Nanobody design against alpha-ribazole phosphatase

The target is alpha-ribazole phosphatase from Pseudomonadota. Its site combines an arginine-rich pocket with neighbouring helices and loops that present aromatic and other nonpolar side chains.

Target sequence: MSGEFVQIDLLRHGEAEGGACYRGRTDDPLTVTGWQQMWGAVDGVVPWQGIVSSPLSRCTSFASALAERRTVPLQIDERLREMDFGDWEGRTAAELMATAPDDLTRFWQNPLHCSPPRGESLLSLRKRVLAAWNEIVDRQRPVLIVTHGGPIRVILNHVLGTPPERLMEINVPHAAMFSLRVSKNHVQMEMAG

Starting nanobody: EVQLVESGGGLVQAGDSLRLSCTASGRTISYIPVAWFRQAPGKEREFVSVIQRLTGYTDYADSVRGRFSISADSAKNTVYLQMNSLKPEDTAVYYCAVTLAVGDVEVTDPDSYIHWGQGTQVTVSS

Here is the predicted structure of the unmutated complex.
Amino acid sequence: MSGEFVQIDLLRHGEAEGGACYRGRTDDPLTVTGWQQMWGAVDGVVPWQGIVSSPLSRCTSFASALAERRTVPLQIDERLREMDFGDWEGRTAAELMATAPDDLTRFWQNPLHCSPPRGESLLSLRKRVLAAWNEIVDRQRPVLIVTHGGPIRVILNHVLGTPPERLMEINVPHAAMFSLRVSKNHVQMEMAG
Amino acid sequence: EVQLVESGGGLVQAGDSLRLSCTASGRTISYIPVAWFRQAPGKEREFVSVIQRLTGYTDYADSVRGRFSISADSAKNTVYLQMNSLKPEDTAVYYCAVTLAVGDVEVTDPDSYIHWGQGTQVTVSS
């Protein structure tokens, strides 16, 4: 029992410059608050033998600092980057509802088969994130995954067995941490509460 | 499609309690962020509370923490805001709102929300 589970933690980056907009390829850095949020999230948590991070600077800046402080290896995995939001980059939901509501409404109604104009589909995001997740699980080593809201939603949706089209319904606040206990045949999410 | 209806507002005295309800139709709200915002006369709309049941996440504005509590009844597709120890400063129109948690959605920012209810008036007299 005890030798069969390892802990894999998922950490979303903290607050990024540029406000509460759709941000995928846009490589905004962490704010001062975002740094504080992420250091607070890892305070007192020390189980990891390594860190796997998205390549985007709002993730790698912190992941690199943490890896150096904890003296653990850091791996960058391109498949853990956020969904490419295409033409929506830099826009808020309120702005899109005001200027182009039909596009956002179609995406809301059918997120697996609609995508942001010139952006990435949720099916593409799901495929690449689960490929990375499965490789990490196969290593059976305790790691911290530093990534974004989209990839975390994909992983949690997968672990909870909810329909893929509902992955967008999972809230992942800035610097949220989700702890998963993983074995060869089983994954358990530790729920707050 | 998605429609949100708030109820439970009214005129009360300082120290009283009220319970607001937000009932959704057109989509189940069990797994998406559901938030309460309020707007007092002459002020901007401000965050009050948010719940998302899937992760057990709740949060509150500092001005209401300890006095208000948010909860949900998935069978009724309804979210509640229990407001205790009401103060005149709590006087506002209270709105519920929902969004999809996509990208860098900040659940305390009203600019992140897609669907809003019509609002319910809460008036607290001294």

Numbering runs sequentially along each chain, without an antibody scheme. At the start, the binder's CDR3 runs past target W108 and M168 into the pocket at R12, while CDR1 and CDR2 lie around target E169. All structures and outcomes here are predicted by computation, not measured. Each variant is compared with the parent sequence, the best design up to that point.

Variant 1. G to S at position 103, in CDR3, greatly reduces predicted binding. The glycine only grazes target R12, E82, F85 and R153, and the serine variant cannot be placed reliably. The loop may lack room for a side chain here, or need a backbone shape that favors glycine.

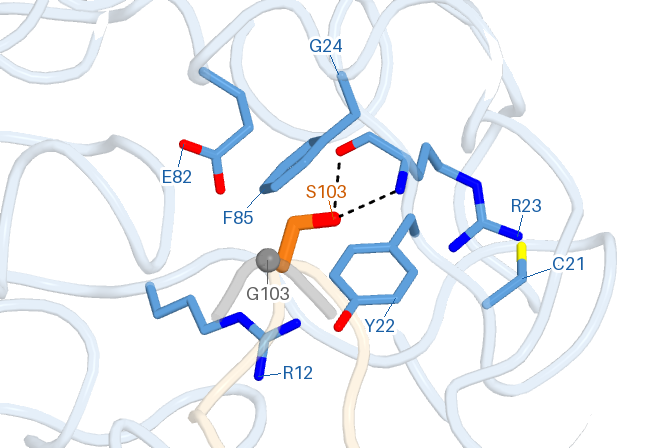
G to S at position 103, with the old residue gray, the new one orange and target residues, including R12, E82 and F85, blue. Throughout, dashed lines are the polar contacts of just the one model drawn; the text counts only contacts that most of the models share.

Variant 2. With A to E at position 101, in CDR3, predicted binding is reduced. Glutamate keeps alanine's backbone hydrogen bonds to target R153 and M168 and adds contacts, including a salt bridge with R153, while binder V2 leaves target W108. The cost of partly burying a charge may outweigh these gains.

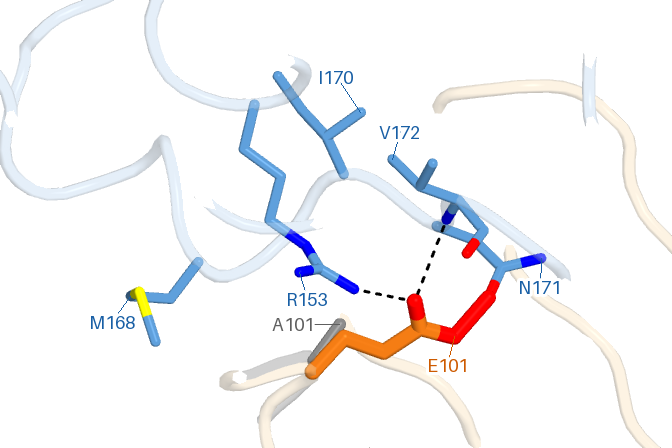
A to E at position 101, beside target R153, M168 and N171.

Variant 3. P to I at position 33 (CDR1) and T to V at position 99 (CDR3) leave predicted binding essentially unchanged. Position 33 has no consistent target contact in either form, and position 99 only brushes target W108. A new contact between binder I114 and target A93 brings no evident benefit.

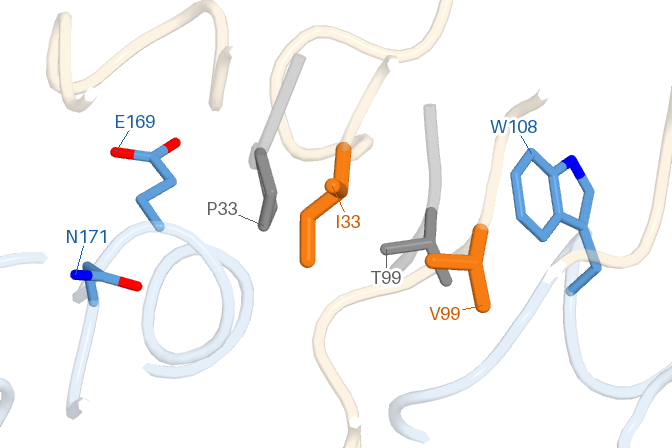
P to I at position 33 and T to V at position 99, with target W108, E169 and N171.

Variant 4. Q to L at position 52 (CDR2) and A to Q at position 101 (CDR3) improve predicted binding. Leucine gives up hydrogen bonds to the backbone of target E169 and N171 but still rests against both. Binder Q101 loses alanine's bond to target R153 and hydrogen-bonds to the backbone of M168, E169 and I170, a role suited to a neutral amide. Binder L100 also reaches target P111. Neither swap can be credited alone, and both enter the parent sequence.

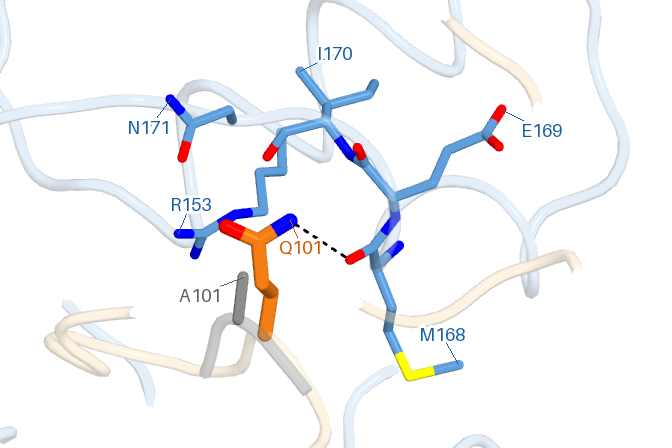
A to Q at position 101, beside target M168, E169 and I170.

Variant 5. L to R at position 100, in CDR3, sharply reduces predicted binding. Leucine nestles among target F107, W108, P111 and M168. Arginine hydrogen-bonds to the W108 backbone but loses F107 and P111, and binder R27 and V98 let go of W108. A charged group seems poorly suited to this nonpolar hollow.

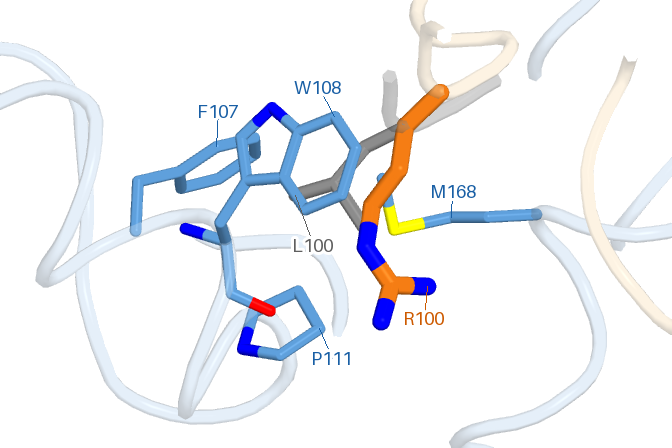
L to R at position 100, among target F107, W108, P111 and M168.

Variant 6. After L to P at position 54, in CDR2, predicted binding is reduced. Both residues lie against target E169, so the contacts do not explain the drop. Proline may restrict the loop's backbone.

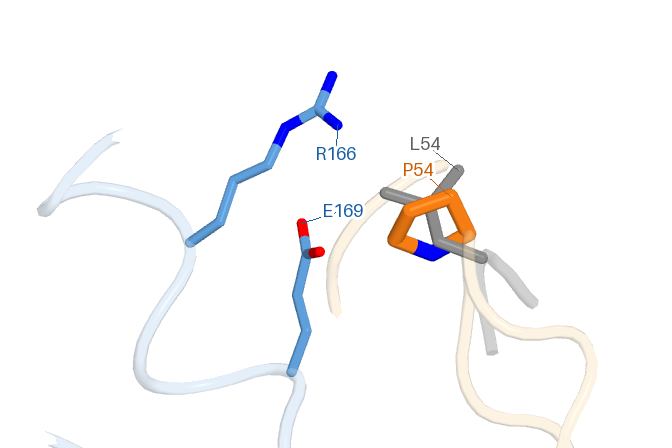
L to P at position 54, near target R166 and E169.

Variant 7. Y to F at position 113, in CDR3, leaves predicted binding about the same. Either ring only skims target A93 and A94, suggesting that the hydroxyl contributes little.

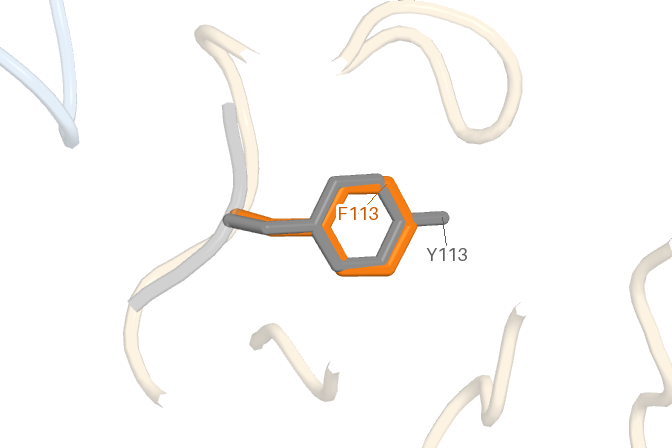
Y to F at position 113, with no target residue near enough to draw.

Variant 8. D to W at position 104, in CDR3, greatly reduces predicted binding. Aspartate forms salt bridges with target R12 and R23, despite the like charge of nearby E82. Tryptophan yields no dependable model of the complex, plausibly because it removes the charge and crowds the pocket.

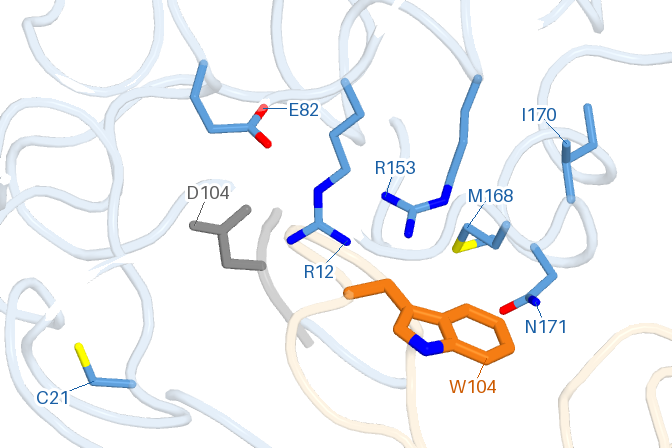
D to W at position 104, overlaid on the parent's pose near target R12, E82 and R153.

Variant 9. With D to A at position 111, in CDR3, predicted binding is unchanged. Alanine loses some packing against target A94 but keeps the T92 contact and the backbone-to-backbone hydrogen bonds with A93 and A94, which need no acidic side chain.

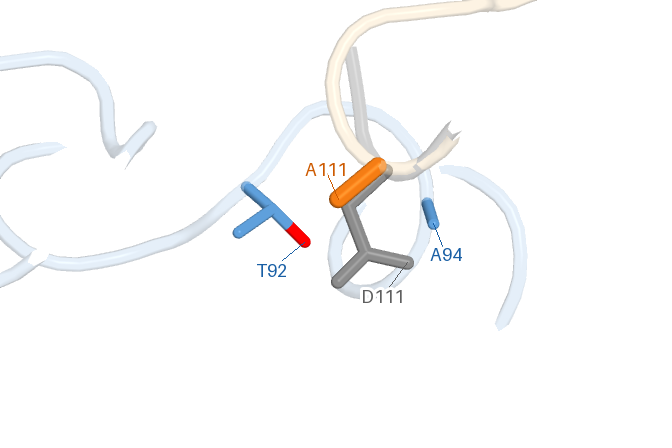
D to A at position 111, beside target T92 and A94.

Variant 10. H to Y at position 115, in CDR3, improves predicted binding. Histidine contacts only target W108. Tyrosine keeps that contact, lies against target M97 and hydrogen-bonds to T105, so its longer, hydroxyl-tipped side chain appears to fit this helical surface better. The swap joins the parent sequence.

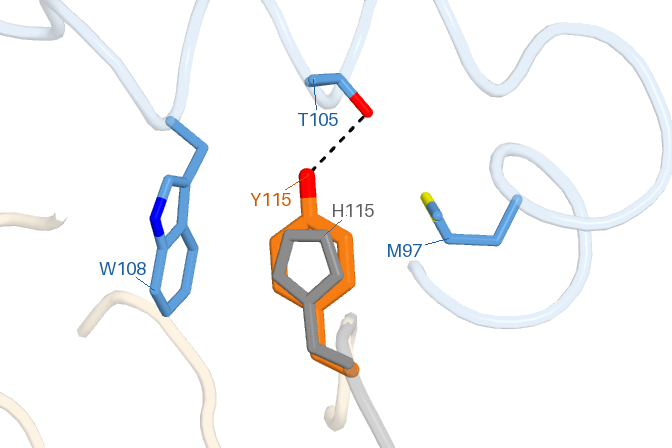
H to Y at position 115, with target M97, T105 and W108.

Variant 11. V to T at position 98, in CDR3, reduces predicted binding. Both residues touch target W108, but threonine replaces a methyl with a hydroxyl, probably a poorer neighbour for the ring. Binder Q101 also loses its hydrogen bond to target E169.

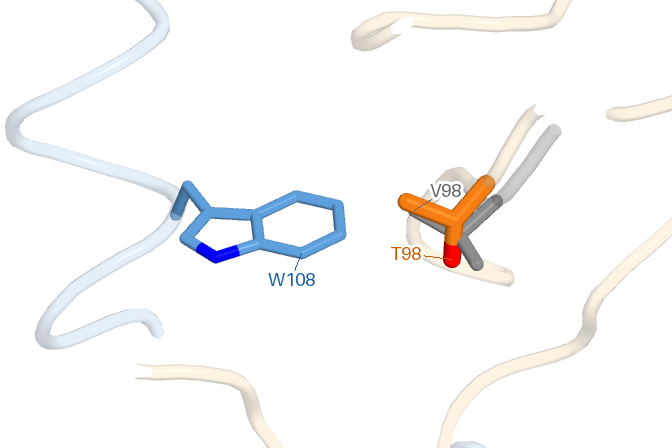
V to T at position 98, beside target W108.

Variant 12. D to L at position 111 leaves predicted binding unchanged. Leucine retains the packing against target T92 and A94 and the backbone bonds to A93 and A94. As with alanine, the main chain seems to do the work. The bond from binder Q101 to target E169 disappears here too, so its loss is unlikely to explain variant 11.

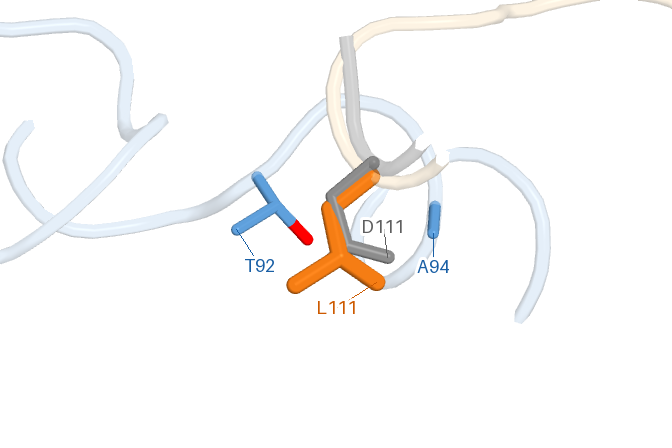
D to L at position 111, beside target T92 and A94.

Variant 13. With S to M at position 112, in CDR3, predicted binding is greatly improved. Serine hardly reaches target A20 and A93, whereas methionine stretches across A20, C21, Y22 and T92, probably filling unused space with its flexible, nonpolar chain. Elsewhere, binder V105 meets target Y22, binder D104 gains a salt bridge with target R58, and binder Y57 hydrogen-bonds to target N171. Binder Q101 loses its bond to target E169, and binder D111 its packing against target A94. The swap is carried forward.

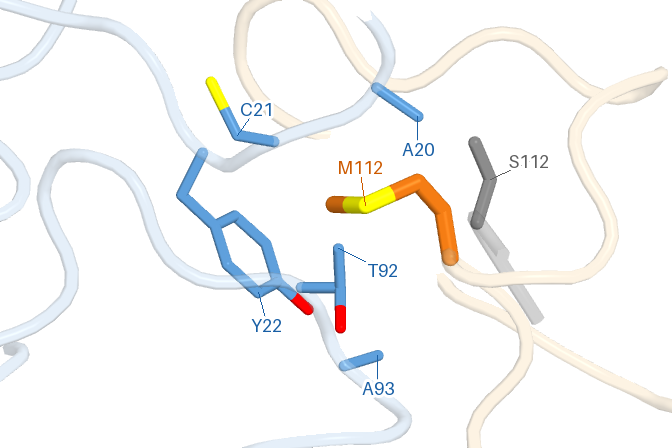
S to M at position 112, among target A20, C21, Y22 and T92.

Variant 14. L to N at position 54 (CDR2) and I to V at position 114 (CDR3) leave predicted binding about the same. Asparagine trades packing against target E169 for a hydrogen bond, and valine keeps isoleucine's contacts with target M97, L104 and W108. Contacts shift elsewhere in CDR1 and CDR2 with no net gain, and neither swap is kept.

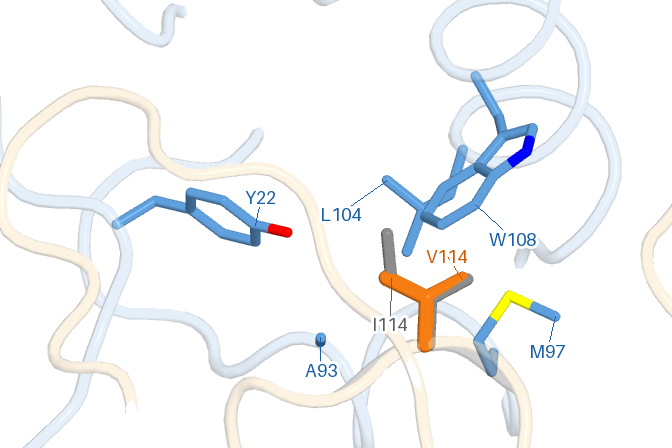
I to V at position 114, with target M97, L104 and W108.

Variant 15. L to Y at position 100 strongly reduces predicted binding. Tyrosine gives up leucine's seat among target F107, W108, P111 and M168 and only grazes W108, which binder V2 and R27 also release. The ring is probably too bulky for the hollow.

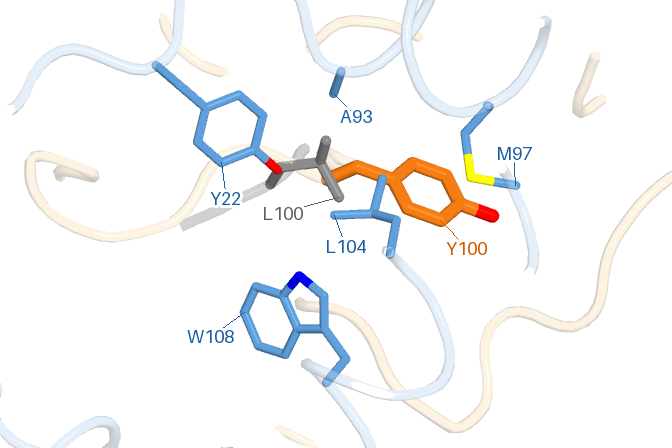
L to Y at position 100, with the parent overlaid on the variant's pose near target M97, L104 and W108.

Variant 16. When Q to R at position 101 is paired with Y to I at position 115, both in CDR3, predicted binding is greatly reduced. Arginine exchanges glutamine's bonds to the backbone of target M168 and I170 for one to N171, and brings a positive charge next to target R153. Isoleucine keeps target W108 but loses M97 and T105. Either swap could be responsible, and new contacts from binder L54 and D104 do not compensate.

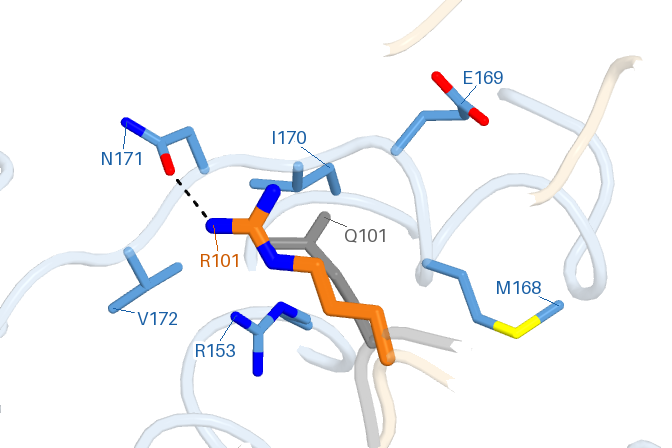
Q to R at position 101, near target R153, M168 and N171.

Variant 17. Y to W at position 113 and I to D at position 114, both in CDR3, sharply reduce predicted binding. No reliable placement emerges. Binder Y113 has little target contact, whereas I114 sits against target M97, L104 and W108. A charge on that nonpolar patch is a likely cause, though tryptophan's bulk cannot be excluded.

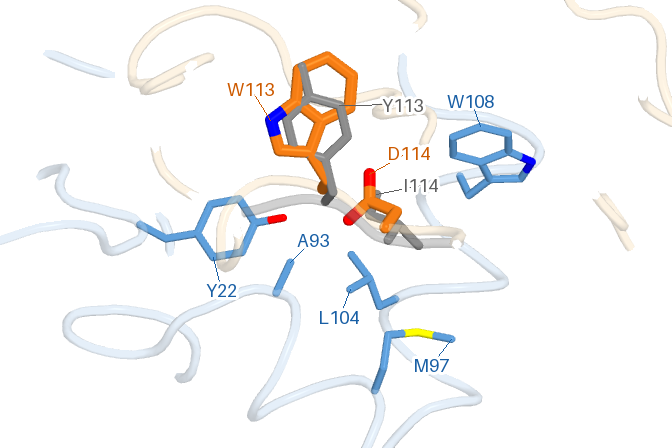
Y to W at position 113 and I to D at position 114, overlaid on the parent's pose near target M97, L104 and W108.

The best design is variant 13, whose predicted binding is greatly improved over the start. It carries Q to L at position 52, A to Q at position 101, S to M at position 112 and H to Y at position 115.

Final sequence: EVQLVESGGGLVQAGDSLRLSCTASGRTISYIPVAWFRQAPGKEREFVSVILRLTGYTDYADSVRGRFSISADSAKNTVYLQMNSLKPEDTAVYYCAVTLQVGDVEVTDPDMYIYWGQGTQVTVSS

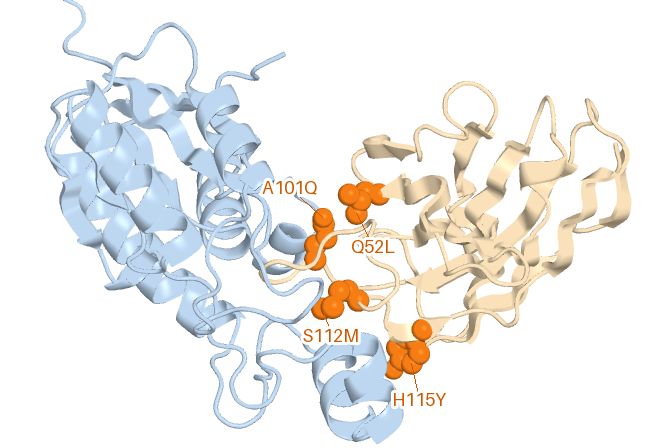
The final complex, with the target pale blue, the binder pale orange and side chains that differ from the start as orange spheres.

Against this target, the predictions favor a CDR3 that pairs an acidic tip with closely fitted nonpolar contacts. The tip has glycine at 103 and aspartate at 104, facing the target's arginines. Around target W108, they favor valine at 98, leucine at 100, a branched aliphatic residue at 114 and tyrosine at 115. Methionine at 112 extends the interface across target A20, C21 and Y22. Neutral glutamine at 101, tested together with leucine at 52, suits the target backbone near M168. Binder position 111 appears to work through its backbone and tolerates varied side chains.

The predictions disfavor serine at 103, tryptophan at 104, charge or a large ring at 100, a hydroxyl at 98, proline at 54 and glutamate at 101. On the weaker evidence of paired swaps, arginine at 101 and aspartate at 114 are also best avoided.